# Mutating an antibody Fv against a Klebsiella/Raoultella DUF1292 protein

The target is a small DUF1292 domain-containing protein from the Klebsiella/Raoultella group. The binding site spans an exposed strand, a nearby helix and adjoining loops.

Target sequence: MVTQKLVETYMLVSDQQSRVKYEVFAGDEDLYALVTVFGDDPDVHIVGYDSLTLSDSEDIRSQIEEHFAATYP

Starting Fv: VH: QVQLVQSGAEVKKPGASVKLSCKASGYKFIKHKINWVRQAPGQGLEWIGRINPLIDYASYAQKFQGRATLTADESTSTAYMELSSLRSEDTAVYFCARAGNANFHYYIDYWGQGTLVTVSS VL: DIQMTQSPSSLSASVGDRVTITCRASQSIGKSLNWYQQKPGKAPKLLIYAASSLQSGVPSRFSGSGSGTDFTLTISSLQPEDFATYYCQQQLGFTSTFGQGTKVEIK

In silico complex, binder last:
């Protein structure tokens, strides 16, 4: 079955005010997040989009936090 | 086995555009981003941009913003790069290259064979 | 875009020498730095990812170090097959940048 279900959403803000939304999806065979990176103006500007593959065998929040710390200082 | 097979050599005049293709096989196309990198004769590697085919999103080096367009077609597992307003300085071998990933660190793990684009009057 | 300054541009060394190549980023990139080897007429080959992680199949004489802005590739005992050009690549955020390259010639 090719079904994608939104499982969780995280909004993280770094010490340097980077705001990043992670939307975690579970499909039949994979777990991934869609990433939205916001600019300094919270109402208007998206800087970019990304995706990342997540492991089923590890805690989702821990993986999101690790990616966030490595990618968005 | 992972393969990236690129379209054939191109000869163009200044001011023209070129559209290159890169057909991927041996993996699930939307699971990996595709980088585009060029190398002028006797010169170093220059990153052009990257497309994420899962979300149809492309990023570009500042130098190429507005001239390069990256697209992907999941149905044919093919990535495309179009470069407009060609100049002689754009003469180079153009590579498509697949991104691998380990622990949220990305790198290029497979390269296409390269496509020579020659821009001359 | 983050600039990558690679040095030296070229070097000559003898078989058995320790060779060191450096890259400096214009701003911190954490450990988001890769090293590639390219031989004439061929596509580049990944050596090191995440600053210090050795890619499978790459000889252990290659090692990488650094974090933040300053990074080093070391070849502990240069071999004849190491005659090539080496590139660093930063991979932080939405864009990427290669260093200018270092050509290693065997004396």
């Amino acid at each position: 079955m090719v079904t994608q279900k939104l499982v969780e959403t995280y909004m993280l803000v770094s010490d340097q005010q980077s705001r990043v939304k992670y939307e975690v999806f579970a499909g039949d065979e994979d777990l991934y997040a869609l990433v939205t990176v916001f600019g300094d103006d919270p109402d208007v500007h998206i800087v970019g989009y990304d995706s990342l593959t997540l492991s089923d065998s590890e805690d989702i929040r821990s993986q999101i936090e690790e990616h966030f710390a490595a990618t968005y200082p | 086995q992972v393969q990236l097979v690129q379209s054939g050599a191109e000869v163009k005049k200044p001011g023209a555009s070129v559209k290159l293709s890169c057909k991927a096989s041996g993996y699930k196309f939307i699971k990996h981003k595709i980088n585009w990198v060029r190398q002028a004769p006797g010169q170093g590697l220059e990153w052009i941009g990257r497309i994420n085919p899962l979300i149809d999103y492309a990023s570009y080096a500042q130098k190429f913003q507005g001239r390069a367009t990256l697209t992907a077609d999941e149905s044919t597992s093919t990535a495309y790069m179009e470069l407009s307003s060609l100049r002689s300085e754009d003469t180079a071998v153009y590579f498509c290259a697949r991104a691998g990933n380990a622990n949220f660190h990305y790198y290029i793990d497979y390269w296409g064979q390269g496509t020579l684009v020659t821009v001359s009057s | 875009d983050i600039q990558m300054t690679q040095s030296p541009s070229s070097l000559s060394a003898s078989v058995g020498d320790r060779v060191t190549i450096t890259c400096r980023a214009s701003q911190s990139i954490g450990k988001s730095l890769n090293w590639y080897q390219q031989k004439p007429g061929k596509a580049p080959k990944l050596l090191i990812y995440a600053a210090s992680s050795l890619q499978s199949g790459v000889p252990s004489r290659f090692s990488g170090s650094g974090s933040g802005t300053d990074f080093t590739l070391t070849i502990s005992s240069l071999q004849p097959e190491d005659f090539a050009t080496y590139y660093c690549q930063q991979q932080l955020g939405f864009t990427s940048t290669f260093g200018q390259g270092t050509k290693v010639e065997i004396k």

All structures and outcomes here come from computation, and no affinity has been measured. Numbering is sequential along each chain. Binder residues are labelled heavy or light, and unlabelled residues belong to the target. Each variant is compared with the parent, meaning the best design so far.

## CDR-H2 and the exposed strand

The heavy p.Ile55Leu / light p.Leu92Asn variant's predicted affinity stays about level with the parent's. Heavy Leu55 lies against Tyr49 and Asp50 just as isoleucine does. Light Asn92 only grazes Thr71, where leucine makes firm contact. New hydrogen bonds reach the Ala70 and Thr71 backbone, while light Phe94 trades Val47, Gly48 and Tyr49 for Tyr72, so gains and losses may cancel. The parent stays.

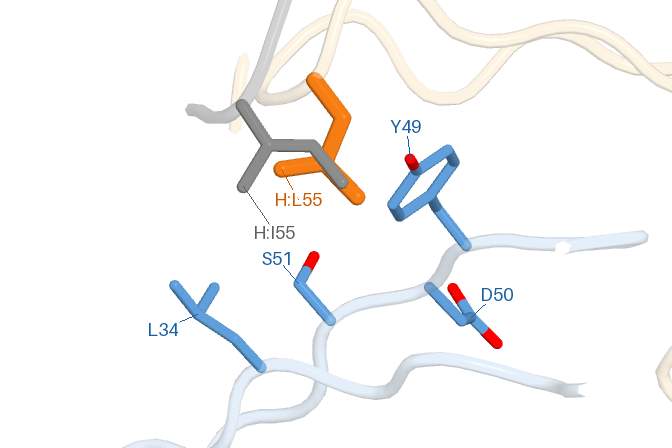
Heavy p.Ile55Leu near Tyr49 and Asp50, with the old side chain gray, the new one orange and target residues blue. Each close-up shows one of several predicted models, with close polar atoms joined by dashes; the description keeps to bonds found in a majority of the models.

The heavy p.Ile55Trp mutation severely compromises predicted affinity. The model cannot place the binder reliably, so there are no new contacts to read. Plausibly, the surface over Tyr49 and Asp50 accommodates a medium aliphatic side chain but not a bulky indole.

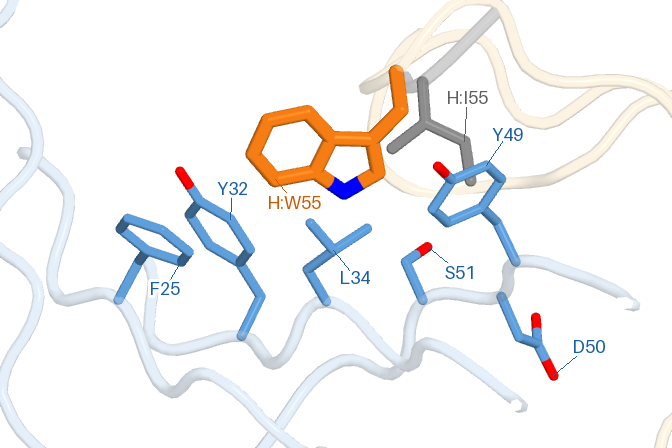
Heavy p.Ile55Trp with Tyr32, Leu34, Tyr49 and Asp50.

Here's what heavy p.Tyr57Asp/p.Phe104Ala does to this binder: it lowers predicted affinity drastically. No trustworthy binding mode emerges. The variant loses both the ring covering Gly48 and Tyr49 and the ring nestled among Leu52, Gln63, Glu66 and His67, so the blame cannot be divided.

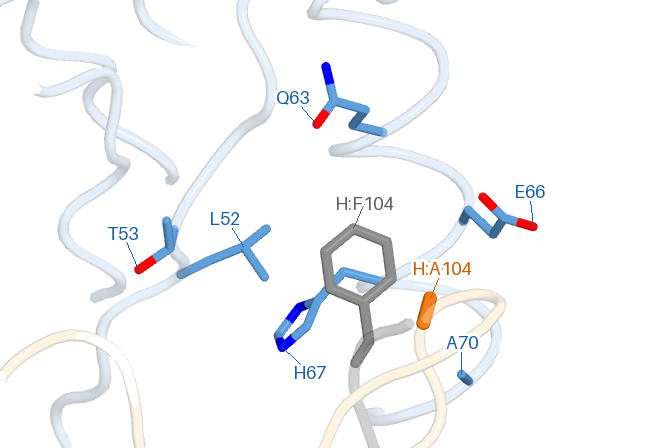
Heavy p.Phe104Ala facing Leu52, Gln63, Glu66 and His67.

Introduced alone, heavy p.Tyr57Pro is expected to impair binding badly. Again the docking is uncertain. Glycine leaves room for a flat ring to lie close to a strand, and proline cannot replace that cover over Gly48 and Tyr49. It may also distort the binder's backbone.

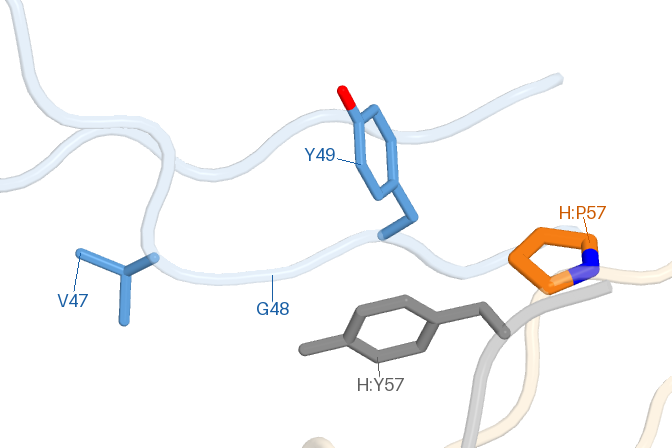
Heavy p.Tyr57Pro beside Val47, Gly48 and Tyr49.

Relative to the parent, heavy p.Lys33Leu/p.Ile55Asn/p.Tyr57Arg seems to disfavor complex formation in the model. The binder adopts a different pose. Heavy Leu33 cannot keep lysine's salt bridge to Asp50 and merely brushes His45. Heavy Asn55 leaves Tyr49 and Asp50 for a faint contact with Val47, and heavy Arg57 retains Tyr49 but not Gly48. Any of these losses could contribute.

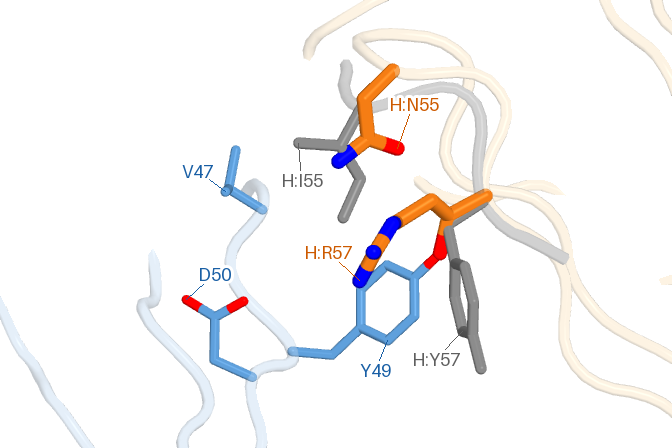
Heavy p.Tyr57Arg/p.Ile55Asn near Val47, Tyr49 and Asp50, with the old binder laid onto the new pose.

On this prediction, heavy p.Asn52Lys would make binding about the same. Asparagine's hydrogen bond to Ser51 gives way to a salt bridge with Asp50 and a hydrogen bond to the Tyr49 backbone. Heavy Lys33 already pairs with Asp50, which may explain why another positive charge adds little. The parent stays.

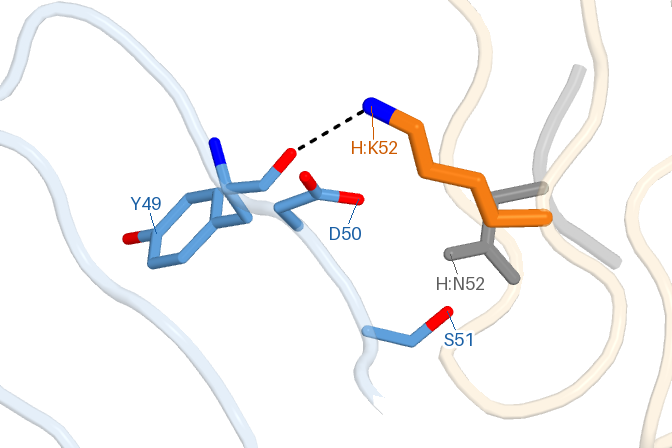
Heavy p.Asn52Lys with Tyr49, Asp50 and Ser51.

## CDR-H3 and the helix

The heavy p.Phe104Leu variant's affinity probably sinks below the parent's. Leucine keeps Glu66 and His67 but loses Leu52 and Gln63. Hydrophobicity alone appears insufficient here, since it takes the larger ring to reach both helix and strand.

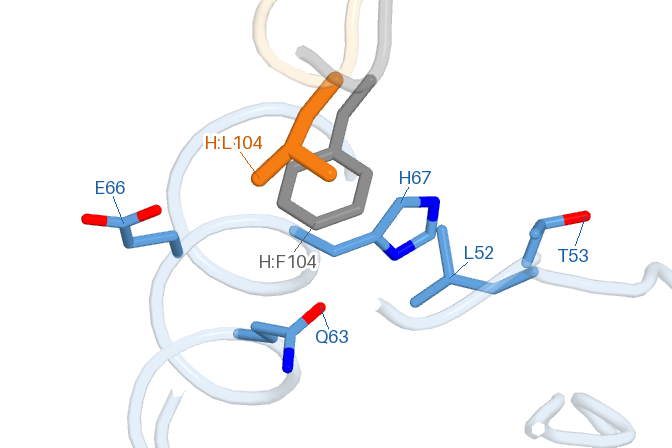
Heavy p.Phe104Leu among Leu52, Gln63, Glu66 and His67.

The heavy p.His105Tyr / light p.Ile29Val pair boosts predicted affinity. Histidine has no stable target contact, whereas the longer tyrosine rests on Ala70, whose small side chain leaves space for a ring. Light position 29 stays off the target either way. That makes tyrosine the likelier contributor, although neither mutation is tested alone. This variant becomes the parent.

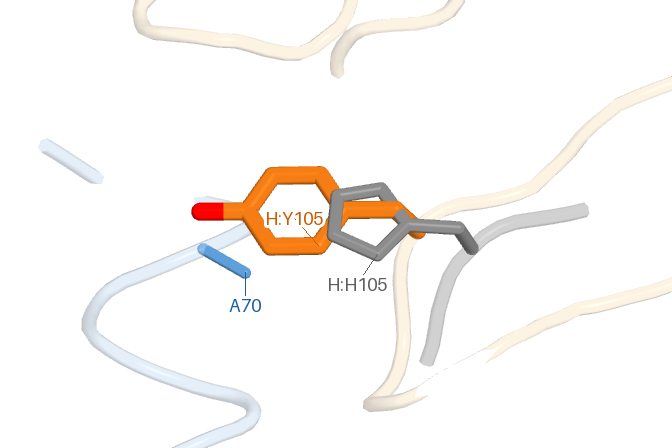
Heavy p.His105Tyr next to Ala70.

Here's what heavy p.Asn103Thr does in the model: it lowers affinity. Both residues only skim Glu66, so the contacts don't explain the drop. A beta-branched residue might alter the loop's shape, but that is conjecture.

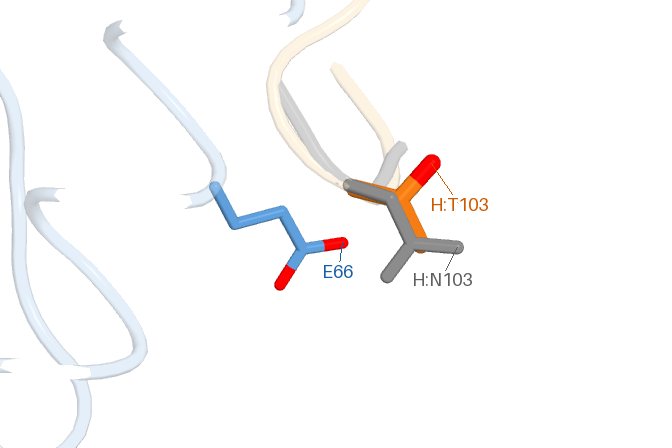
Heavy p.Asn103Thr next to Glu66.

## Where CDR-H2 and CDR-L3 flank the site

When introduced into this binder, heavy p.Asn52Ser/p.Tyr57Phe / light p.Leu92Met greatly impairs predicted binding. In this parent, heavy Asn52 hydrogen-bonds to both Asp50 and Ser51, and serine keeps only Ser51. Heavy Phe57 retains Tyr49 but loses Gly48, while light Met92 retains Pro73 but loses Thr71. Individually conservative changes may add up to a much looser fit.

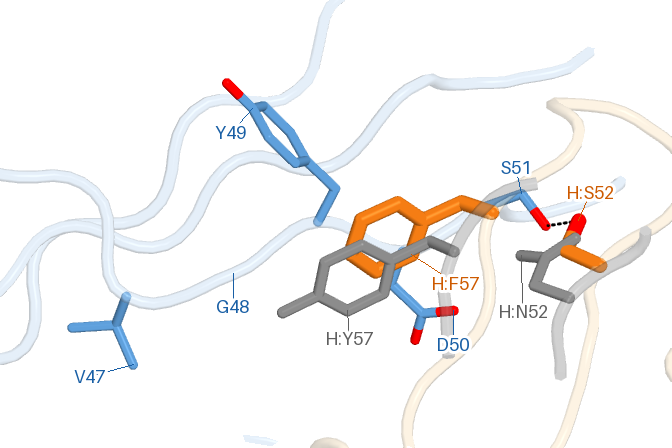
Heavy p.Tyr57Phe/p.Asn52Ser along Gly48, Tyr49, Asp50 and Ser51.

Relative to the parent, heavy p.Lys31His/p.Tyr57Val / light p.Phe94Leu is predicted to disfavor complex formation. Heavy His31, usually uncharged, loses the salt bridge to Asp30, and the short heavy Val57 hardly reaches Tyr49. Light Leu94 keeps Val47 and Gly48, swapping Val37 and Tyr49 for Asp50. The heavy-chain losses could account for the result, but nothing isolates them.

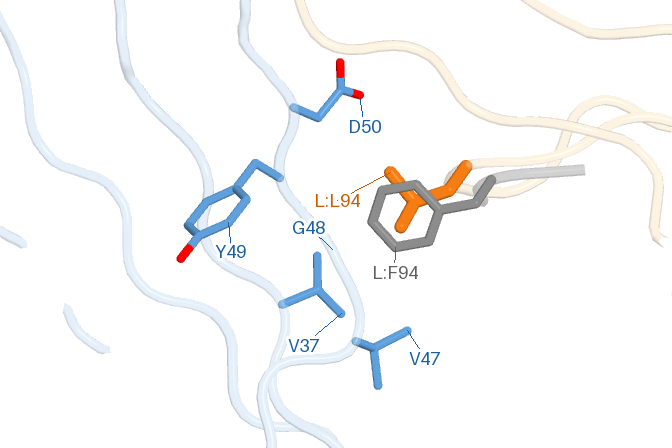
Light p.Phe94Leu with Val37, Val47, Gly48, Tyr49 and Asp50.

On this prediction, heavy p.Leu54Ser/p.Phe104Asn / light p.Phe94Tyr would make binding much weaker. Heavy Ser54 turns a marginal contact with Ser51 into a hydrogen bond. However, heavy Asn104 holds on to His67 alone, and light Tyr94 only grazes Val37 and Val47, losing Gly48 and Tyr49. The new bond probably cannot repay so much lost nonpolar contact.

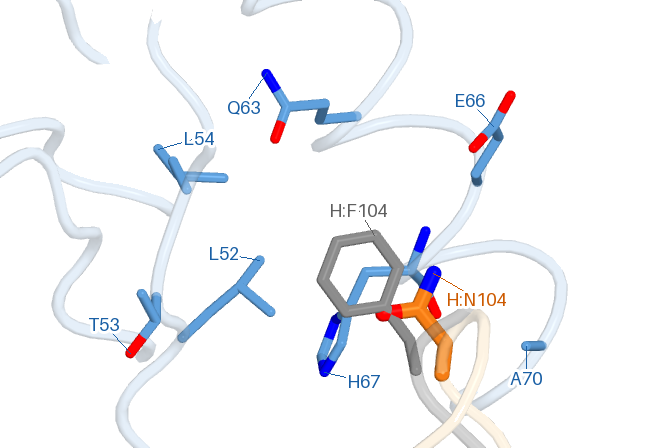
Heavy p.Phe104Asn facing Leu52, Gln63, Glu66 and His67.

The heavy p.Leu54Phe variant's affinity probably rises above the parent's. Where leucine just brushes Ser51, phenylalanine settles against both Ser51 and Tyr32. The larger ring appears to fill unused space beside an aromatic partner. This single mutation is carried into the new parent.

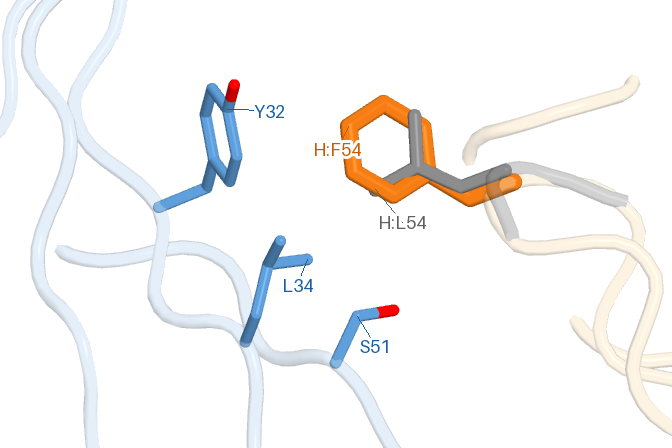
Heavy p.Leu54Phe with Tyr32, Leu34 and Ser51.

The heavy p.Asn52Asp / light p.Leu92Val/p.Phe94Leu combination boosts predicted affinity. Heavy Asp52 gives up the hydrogen bond to Asp50 and bonds to both the side chain and backbone of Ser51. It sits close to Asp50's like charge, which heavy Lys33, now also bonded to the Ser51 backbone, may offset. Heavy Ile55 gains contact with Ser51 as heavy Phe54 loses it.

Light Val92 keeps Pro73 but releases Thr71, which now forms a backbone hydrogen bond with light Gly93. Light Leu94 covers Val37, Val47 and Gly48 without Tyr49. Smaller side chains may let CDR-L3 sit closer, though no one mutation can take the credit. All three enter the parent.

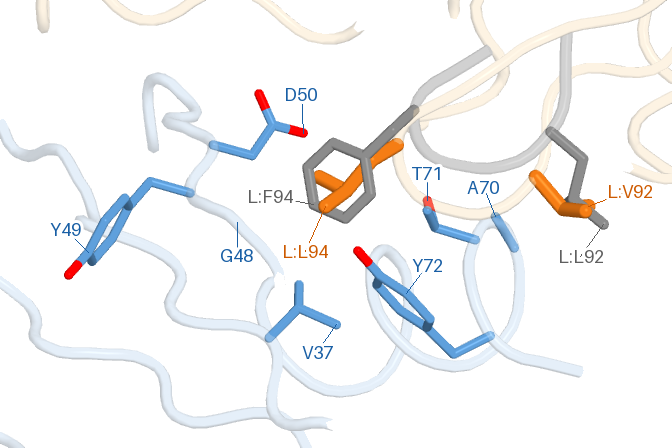
Light p.Phe94Leu/p.Leu92Val near Val37, Gly48, Tyr49 and Thr71.

## CDR-L1 and the heavy-chain loops

Here's what heavy p.Asp52Asn/p.Phe54Leu / light p.Ser32Asn does to this binder: it sharply lowers predicted affinity. Heavy Asn52 regains Asp50 but drops the bond to the Ser51 backbone, as does heavy Lys33. Heavy Leu54 scarcely reaches Tyr32, and the salt bridge from heavy Lys31 to Asp30 disappears. Light Asn32 preserves serine's bond to the Ala70 backbone, so the heavy-chain reversions are the likelier cause.

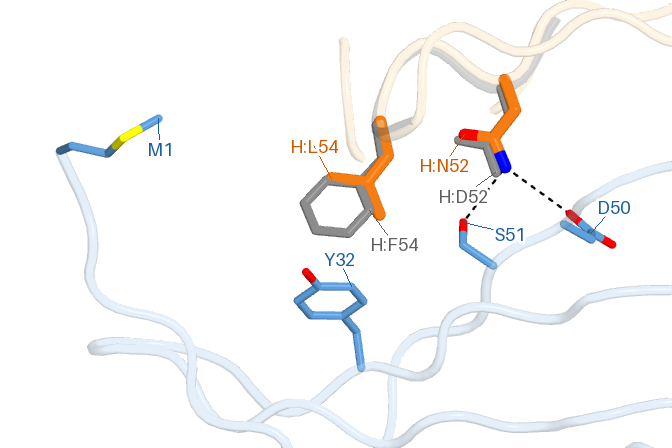
Heavy p.Asp52Asn/p.Phe54Leu with Tyr32, Asp50 and Ser51.

When introduced into this binder, heavy p.Phe104Tyr / light p.Ser32Ala has little effect on predicted binding. Heavy Tyr104 keeps phenylalanine's contacts and adds a hydrogen bond to Gln63, while light Ala32 lacks the hydroxyl that bonds to the Ala70 backbone. The changes may balance, or both may be minor. The parent stays.

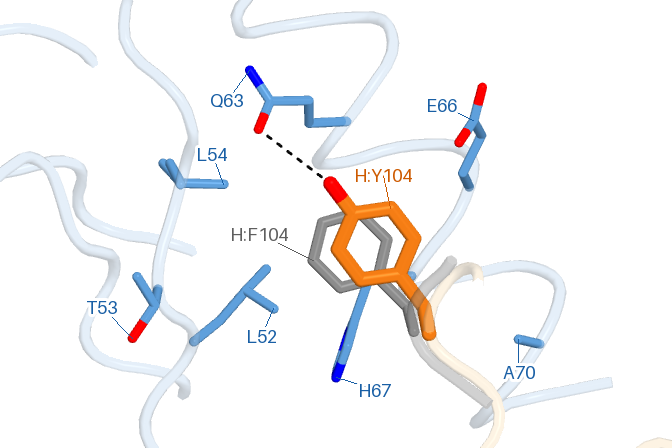
Heavy p.Phe104Tyr among Leu52, Gln63, Glu66 and His67.

## The resulting interface

The best design overall carries heavy p.Asn52Asp/p.Leu54Phe/p.His105Tyr / light p.Ile29Val/p.Leu92Val/p.Phe94Leu. It is predicted to bind far better than the starting Fv, with a confidently modelled interface.

Final Fv: VH: QVQLVQSGAEVKKPGASVKLSCKASGYKFIKHKINWVRQAPGQGLEWIGRIDPFIDYASYAQKFQGRATLTADESTSTAYMELSSLRSEDTAVYFCARAGNANFYYYIDYWGQGTLVTVSS VL: DIQMTQSPSSLSASVGDRVTITCRASQSVGKSLNWYQQKPGKAPKLLIYAASSLQSGVPSRFSGSGSGTDFTLTISSLQPEDFATYYCQQQVGLTSTFGQGTKVEIK

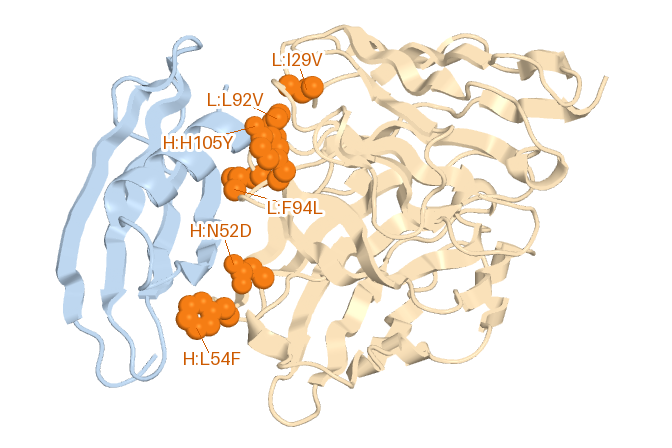
The final complex, with the target pale blue, the binder pale orange and side chains that differ from the start as orange spheres.

## What this target wants from a binder

Along the strand, the predictions favor tyrosine at heavy 57 over Gly48 and Tyr49, a medium aliphatic residue at heavy 55, and phenylalanine at heavy 54 against Tyr32. Heavy 52 suits a polar partner for this strand, with aspartate bonding to Ser51 in the best design. That design also keeps lysines at heavy 31 and 33 opposite Asp30 and Asp50.

At the helix, they favor phenylalanine or possibly tyrosine at heavy 104, asparagine at heavy 103 and, probably, tyrosine at heavy 105 over Ala70. Valine at light 92 and leucine at light 94 suit Pro73 and the Val37/Val47 patch, though the evidence comes only from combined mutations. Light Ser32 and Gly93 add hydrogen bonds to the target backbone.

The predictions argue against tryptophan at heavy 55, threonine at heavy 103, and losing the ring at heavy 57 or 104. An added salt bridge or hydrogen bond does not by itself promise a predicted gain, particularly when nonpolar contact is lost alongside it.